The starting design is a 94-residue minibinder that lays its first and third helices, and a loop after the third, against a multiubiquitin domain-containing protein from Propionibacteriales.

Target sequence: MITATTETQKGPKHEVNLDGDVQPWPNPTITVPEIRGLAGWGEDQPVVMVDLKTNDERDLREDEVIDLKPGRGFSKKVKFKRGAK

Starting design: SEEAEREKLHRKIFRIFMQRMKAGIIDPDEPEKLGEFVERNLPEIARQAGIKSVAALRAAMEELAEAAEGMRDDPDYGRYVRAFLYAVRALRAQ

Predicted complex (target, then binder):
């Protein structure tokens, strides 16, 4: 039995910016595990939300549900490492 | 704290550069032209980062280069770090 609808219509209503890579997303919200899955990031990778206008970042909690709004992106939380270590 | 704010600024600057590299605005695979590409973009990058002057941006880039040197071989970011480090050295030579 096929219960899946055949979706040949235009793409999803929303987009997710993942470290500069924009991917389609069908829902108005997204979770941290979903972000990691789309981006191919590790299960333990800390994720930040980025204001694409100011490039300010905010740490995301693992249980957050995030509204996808224009000007929001997501990135790995970069940990810089000095040389010679 | 001031150290925490500096780290946030460094991540912001790095993100702006990486996004421009991914978009093709700054070509990380053209190392001999990186200084030229970055120099042309400094006023806009400073504005994007909320940094008041190109001189202040260049000072922050020097600090970021020192902070990020250990990431040259990072599997995800190494390419962009190497290009960034090269650009900082090229700007320094002006």
């Amino acid at each position: 039995m096929i219960t899946a609808t055949t979706e040949t219509q235009k793409g999803p209503k929303h987009e997710v910016n993942l470290d500069g890579d924009v991917q389609p997303w069908p829902n108005p919200t997204i979770t941290v595990p979903e972000i990691r899955g789309l981006a191919g990031w590790g299960e333990d990778q800390p994720v930040v939300m980025v204001d694409l206008k100011t490039n300010d970042e905010r740490d995301l909690r693992e249980d957050e549900v995030i509204d996808l709004k224009p000007g929001r992106g997501f990135s790995k939380k970069v940990k810089f490492k000095r040389g010679a270590k | 704290s001031e150290e925490a704010e500096r780290e946030k600024l460094h991540r912001k600057i790095f993100r702006i550069f990486m996004q421009r590299m991914k978009a093709g605005i700054i070509d990380p695979d053209e190392p001999e032209k990186l200084g030229e590409f970055v120099e042309r973009n400094l006023p806009e990058i400073a504005r994007q980062a909320g940094i008041k002057s190109v001189a202040a941006l260049r000072a922050a880039m020097e600090e970021l280069a020192e902070a990020a040197e250990g990431m040259r071989d990072d599997p995800d970011y190494g390419r962009y770090v190497r290009a960034f480090l090269y650009a900082v050295r090229a700007l320094r030579a002006q």

Helix 1 brings R11, K12 and R15 to the target's acidic D56 and E57. Side chains from both helices surround the target's F80, while the backbone of helix 3 hydrogen-bonds to the target's K81 and R82. The binder's loop reaches the target's D19, K76 and V78. Every structure and binding effect described here is computed, and none has been measured.

## Candidate 1

The swaps are R11K, F14I and M71N. R11 forms a salt bridge with the target's E57, and all three original residues touch the target's F80.

Together they are expected to hurt badly, and no reliable binding pose emerges. Smaller or more polar side chains probably leave F80 poorly covered, though the blame cannot be divided.

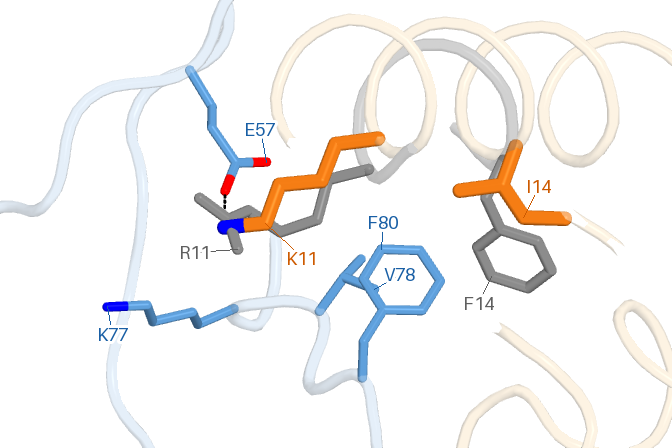
R11K and F14I near the target's E57, K77, V78 and F80, with old side chains gray, new ones orange and target residues blue. Only one of the repeated predictions is pictured each time, with dashes for its possible hydrogen bonds; the text goes by what most predictions agree on, which may be fewer bonds.

## Candidate 2

R11K is paired with Q19N, both in helix 1. R11 lies along the target's E57, K77, V78 and F80, while Q19 grazes the target's L52 and N55.

This pair is expected to hurt. Lysine keeps the E57 salt bridge but no longer rests against K77, and the new asparagine hydrogen-bonds to N55. The binder's A67 loses its backbone bond to the target's R82. Arginine's broader tip may fill this site better.

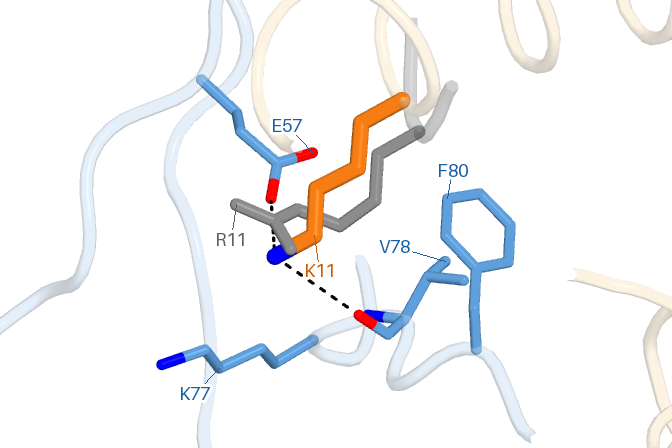
R11K beside the target's E57, K77, V78 and F80.

## Candidate 3

Helix 1 takes R11M, R15E and M18T. Both arginines pair with the target's E57, R15 also touches the target's V50, and M18 brushes the target's D19.

The swaps are expected to hurt severely, leaving the binder without a credible placement. A likely cause is that E57 loses both positive partners and faces another acid.

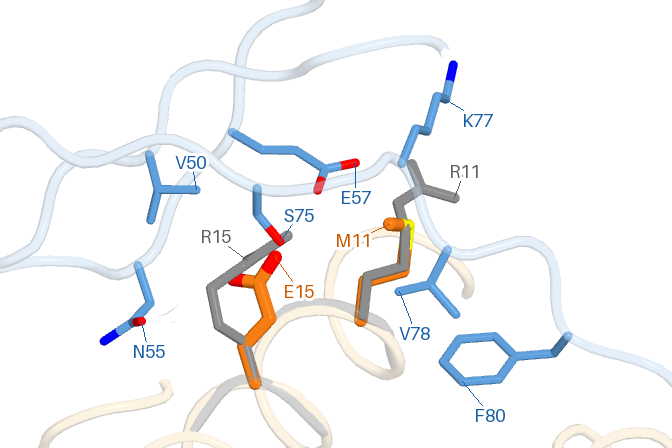
R11M and R15E, laid onto the earlier design's pose, near the target's V50, E57 and F80.

## Candidate 4

K12E and R15K alter neighbors on helix 1. K12 bridges to the target's D56 and bonds to the backbone of its T54, and R15 bridges to E57.

Here the swaps are expected to hurt greatly, and the complex is too uncertain to read. Glutamate could repel D56, so lysine's suitability at binder position 15 remains open.

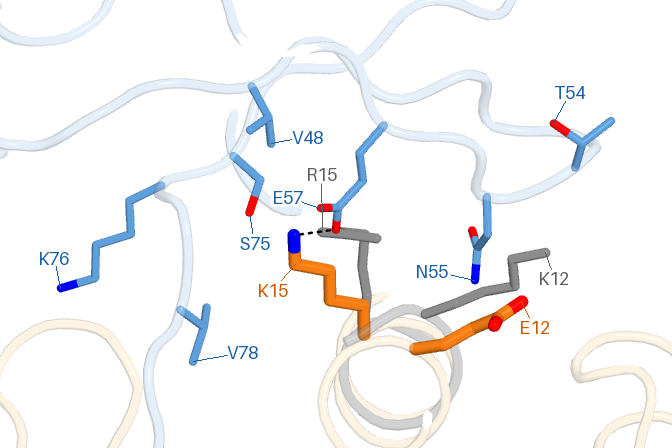
K12E and R15K near the target's T54, N55 and E57.

## Candidate 5

R15E comes with A67W. R15 contacts the target's V50 and E57, and A67, in helix 3, makes backbone hydrogen bonds to the target's K81 and R82.

The combination is expected to hurt heavily, with no dependable pose. Repulsion from E57 is plausible, as is a bulky tryptophan holding the two backbones apart.

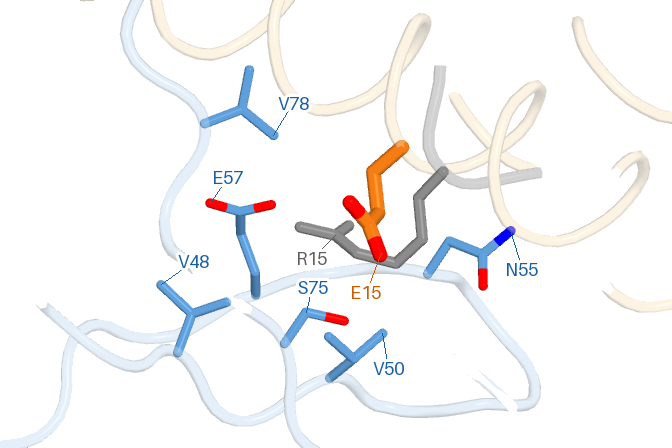
R15E near the target's V50, N55 and E57.

## Candidate 6

This candidate carries I16L, L64K and Y77F. I16 leans on the target's N55 and L64 on its F80, while the binder's Y77 hydrogen-bonds to the target's D19.

These changes are expected to hurt considerably. All three keep their packing partners, but phenylalanine lacks the hydroxyl for D19. The binder's H10 and R11 lose F80, and R11 also loses the target's V78, which the binder's F14 picks up. A charge at position 64 may unsettle the nonpolar cluster.

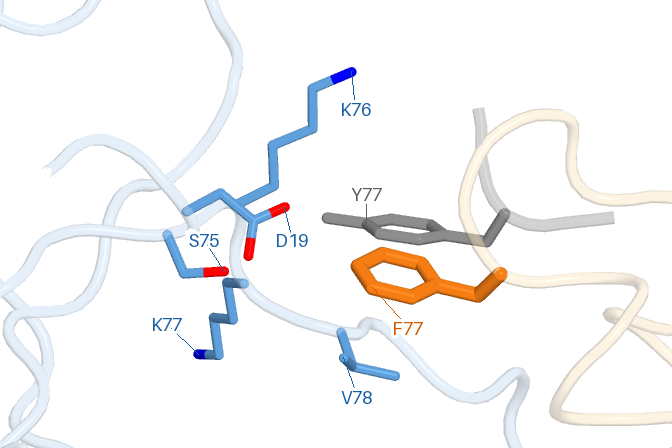
Y77F near the target's D19, K76 and V78.

## Candidate 7

H10G and R15Q both fall in helix 1, where H10 touches the target's F80 and R15 pairs with its E57.

The two are expected to hurt a great deal. Glycine makes no lasting contact, and glutamine trades the salt bridge for hydrogen bonds to the target's E57 and S75. Helix 3 loses several contacts with the target's K81 and R82. A few gains at the target's D19 and N55 apparently cannot make up for this.

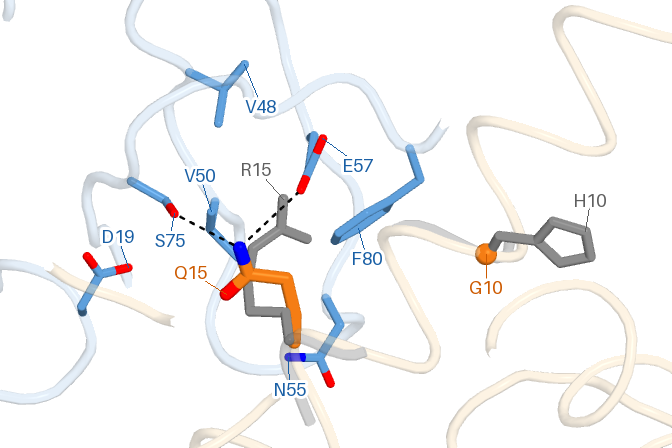
H10G and R15Q near the target's E57, S75 and F80.

## Candidate 8

G70A accompanies Y77F. G70 makes a backbone bond with the target's K81, and the binder's Y77 bonds to the target's D19 while resting on its K76 and V78.

The swaps are expected to hurt. Both hydrogen bonds disappear, and the alanine settles against the target's R82, which loses its bonds to the binder's E66 and A67. The added methyl may crowd the closely paired backbones, though the missing hydroxyl could matter too.

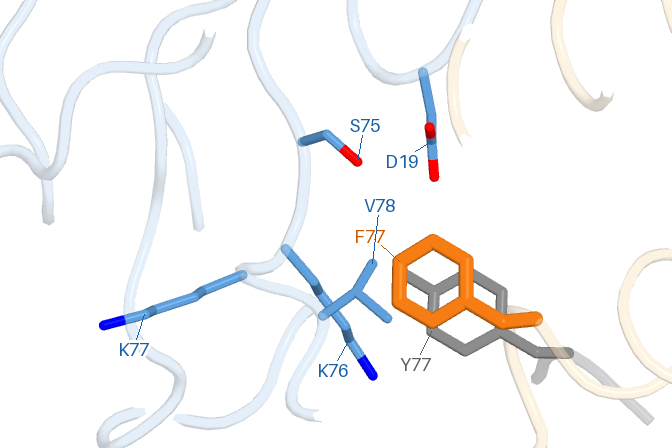
Y77F with the target's D19, K76 and V78.

## Candidate 9

The swaps are R15M, K22E and Y77L. R15 pairs with the target's E57, and the binder's K22 and Y77 both hydrogen-bond to the target's D19.

This set is expected to hurt sharply, and no trustworthy pose is found. Removing two positive charges and adding an acid probably suits this acidic surface poorly.

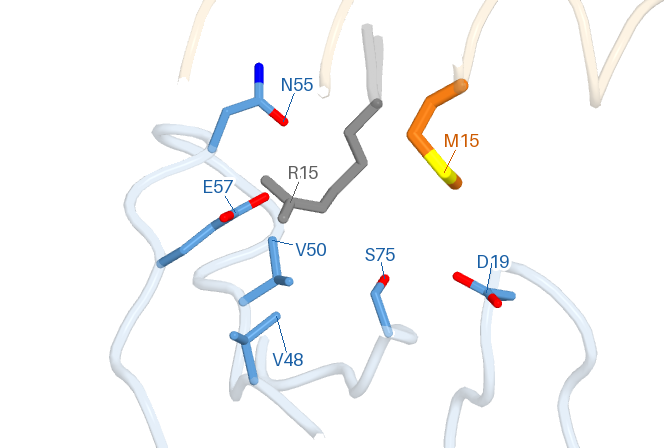
R15M near the target's V50, N55 and E57.

## Candidate 10

Q19S, E66R and D76S arrive together. Q19 skims the target's L52 and N55, while the binder's E66 and D76 form salt bridges with the target's R82 and K76, respectively.

Predicted binding is essentially unchanged. The serine at 76 still hydrogen-bonds to K76, the serine at 19 only grazes N55, and the new arginine sits near the like-charged R82. Neither salt bridge seems essential, perhaps because water competes for such pairs.

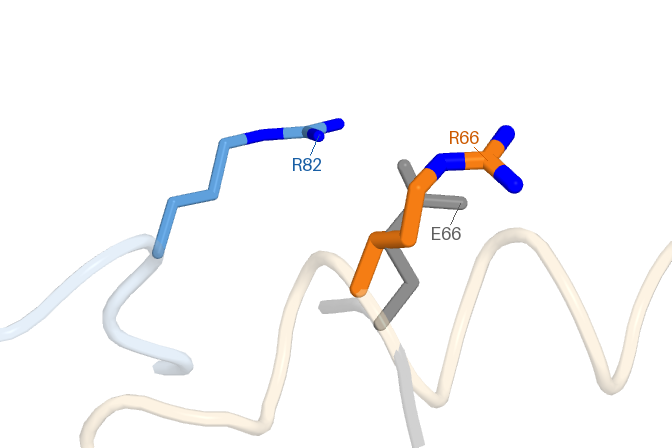
E66R beside the target's R82.

## Candidate 11

This candidate combines H10R, K12A and L64R. H10 and L64 flank the target's F80, and K12 contacts the target's T54, N55 and D56.

The trio is expected to hurt badly, and the binder finds no convincing position. Two charges now border an aromatic ring and D56 loses its partner, either of which could be responsible.

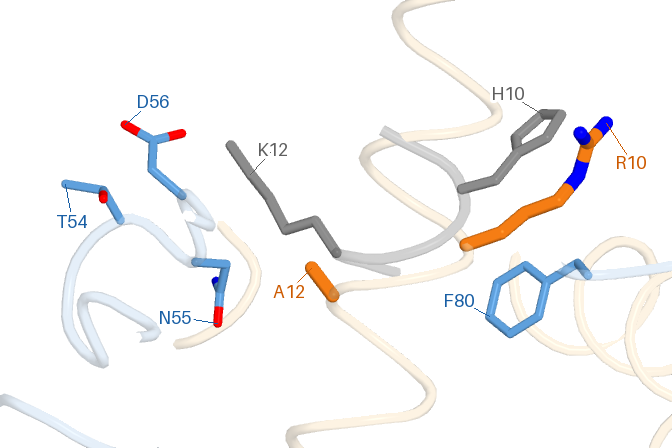
H10R and K12A near the target's T54, N55, D56 and F80.

## Candidate 12

R11E, G70V and D76S touch three parts of the interface. Originally, R11 pairs with the target's E57, G70 with the backbone of its K81, and D76 with its K76.

They are expected to hurt severely, with no reliable pose. Since D76S was tolerated in candidate 10, suspicion falls on an acid facing E57 and a branched side chain replacing glycine.

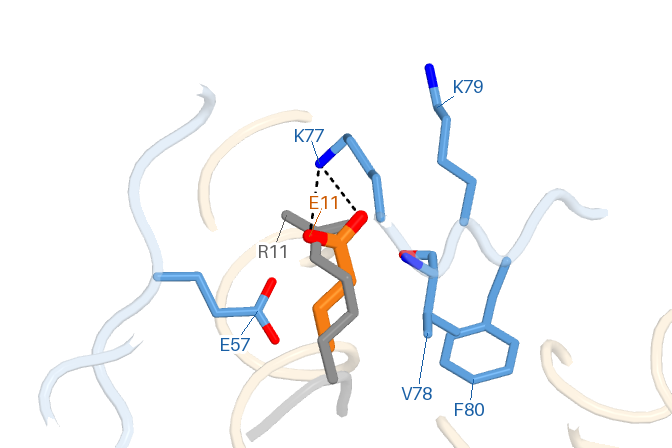
R11E near the target's E57, K77, V78 and F80.

## Candidate 13

R11K and R15E replace the two binder arginines that share the target's E57.

The pair is expected to hurt greatly, and the binding geometry cannot be trusted. R11K kept a pose in candidate 2, whereas every candidate containing R15E lacks one. That points toward repulsion between the new glutamate and E57.

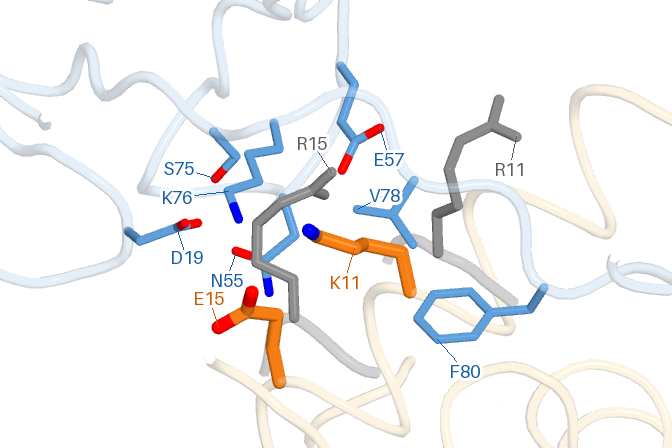
R11K and R15E near the target's N55, E57 and F80.

## Candidate 14

Helix 3 receives L64Q and E66Q. L64 rests against the target's F80, and E66 bridges to its R82.

These swaps are expected to hurt. The glutamine at 64 hardly reaches F80, the one at 66 has no stable partner, and the binder's A67 and G70 lose backbone bonds to the target's R82 and K81. Given the tolerance of E66R, losing leucine's nonpolar surface is the likelier cause.

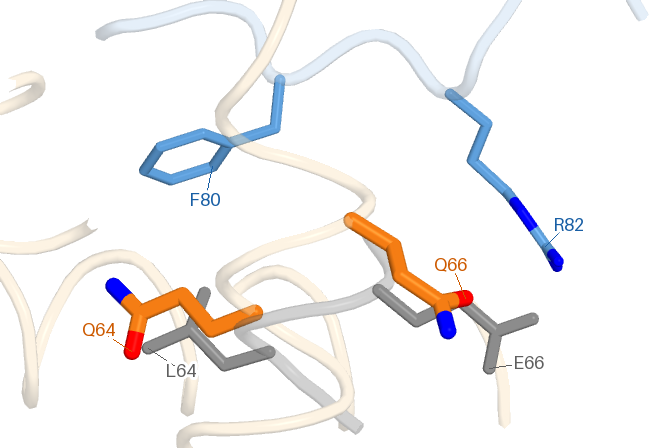
L64Q and E66Q near the target's F80 and R82.

## Candidate 15

L64K is tried with D76E. L64 touches the target's F80, and the binder's D76 pairs with the target's K76.

The result is expected to hurt substantially. Glutamate preserves the salt bridge and lysine still touches F80, yet the binder's H10 and R11 lose F80 and R11 loses the target's V78. The same losses accompanied L64K in candidate 6, which implicates the lysine.

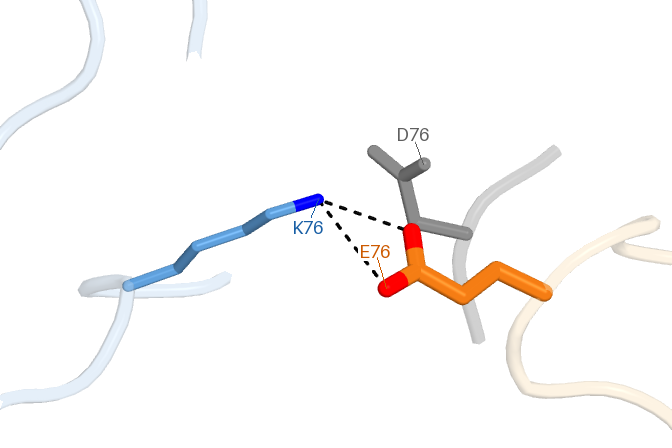
D76E beside the target's K76.

## Candidate 16

The swaps are K22M and L64A. K22 hydrogen-bonds to the backbone of the target's D19, and L64 covers part of its F80.

Together they are expected to hurt heavily. Each replacement makes only faint contact, and the binder's A67 gains F80 but loses its backbone bond to the target's R82. Methionine's side chain cannot donate lysine's hydrogen bond, and alanine is probably too short to cover the ring.

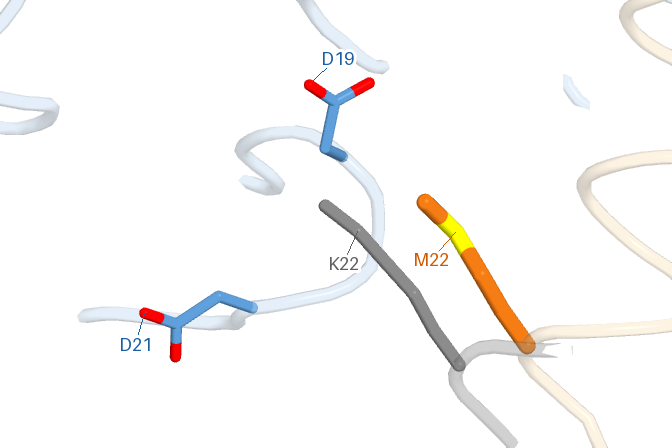
K22M near the target's D19 and D21.

## Candidate 17

E2P sits at the start of helix 1 and D27N in a loop. Neither original residue has a lasting contact with the target.

The pair is expected to help, and it becomes the working design. The new residues stay clear of the target too, so direct contacts do not explain the gain. Proline often suits a helix's first turn, and shedding two negative charges might matter.

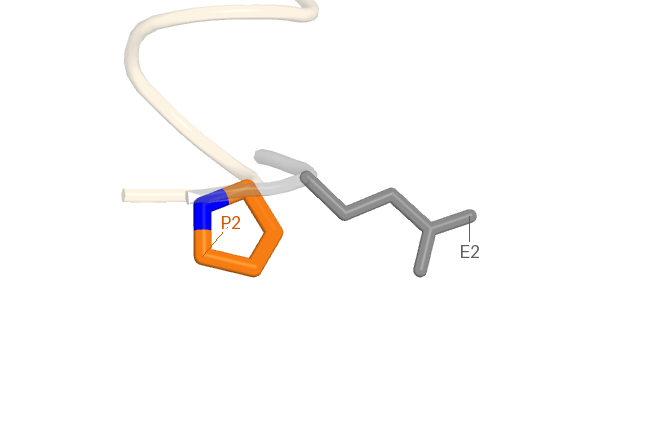
E2P, with no target residue close enough to be drawn.

## Candidate 18

Q19R, E63D and E66K are added. In the working design, Q19 hydrogen-bonds to the target's N55, E63 has no steady partner, and E66 only brushes the target's R82.

These swaps are expected to help and are carried forward. Arginine keeps the N55 bond and reaches the target's G20, while the other two make little or no contact. The binder's Q48 and E69 gain hydrogen bonds to the target's N55 and K81, although R11 loses packing against E57 and K12 its bond to the target's T54. Arginine's longer reach may contribute, but no swap is isolated.

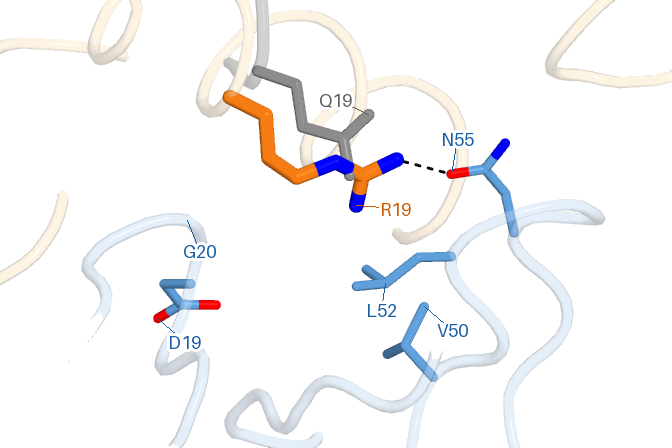
Q19R near the target's D19, G20, L52 and N55.

## Candidate 19

R11K and R19K turn two arginines of helix 1 into lysines. R11 spans the target's E57, K77, V78 and F80, and R19 contacts its G20 and N55.

The change is expected to hurt badly, so the working design stands. The lysine at 11 keeps E57 and F80 but loses K77 and V78. The one at 19 keeps N55 and trades G20 for the backbone of the target's L52. With charge conserved, arginine's flat shape and extra hydrogen-bond donors probably make the difference.

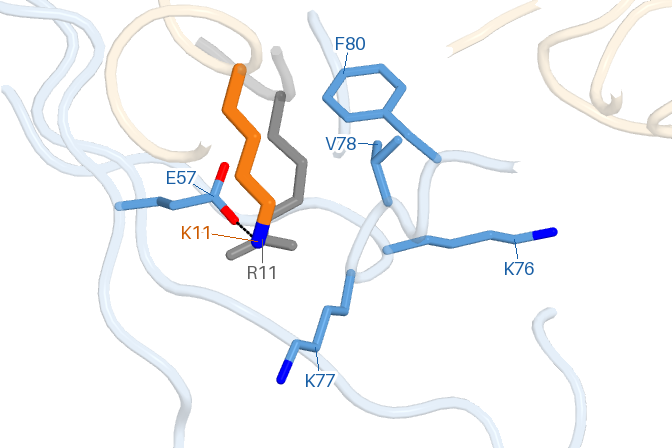
R11K among the target's E57, K77, V78 and F80.

## The final design

Candidate 18 is the best overall, carrying E2P, Q19R, D27N, E63D and E66K. It is predicted to bind far better than the start, with a confidently modelled interface.

Final sequence: SPEAEREKLHRKIFRIFMRRMKAGIINPDEPEKLGEFVERNLPEIARQAGIKSVAALRAAMEDLAKAAEGMRDDPDYGRYVRAFLYAVRALRAQ

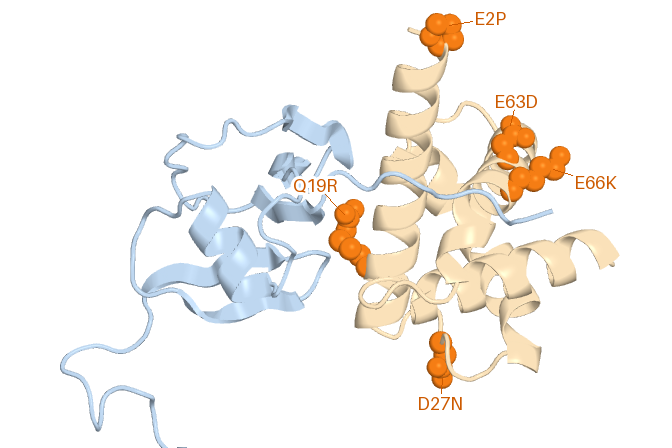
The final complex, with the target pale blue, the binder pale orange and side chains that differ from the start as orange spheres.

The predictions favor close packing around the target's F80 by the binder's H10, F14, L64, A68 and M71. Leucine is preferred at 64, where every charged, polar or shortened replacement belonged to a poorer candidate. Small residues at binder positions 67 and 70 appear to let the backbone pair with the target's K81 and R82.

Along helix 1, they favor arginines at 11 and 15 facing the target's E57, lysine at 12 for D56, arginine at 19 for G20 and N55, and lysine at 22 for D19 and D21. The binder's Y77 supplies a ring for the target's K76 and V78 and a hydroxyl for D19. Binder positions 66 and 76 look more forgiving.

Most swaps came in groups, so these preferences are inferences. They argue against acids at binder positions 11, 12, 15 and 22, charge at 64, bulk at 67 and 70, and treating lysine as a stand-in for arginine at 11.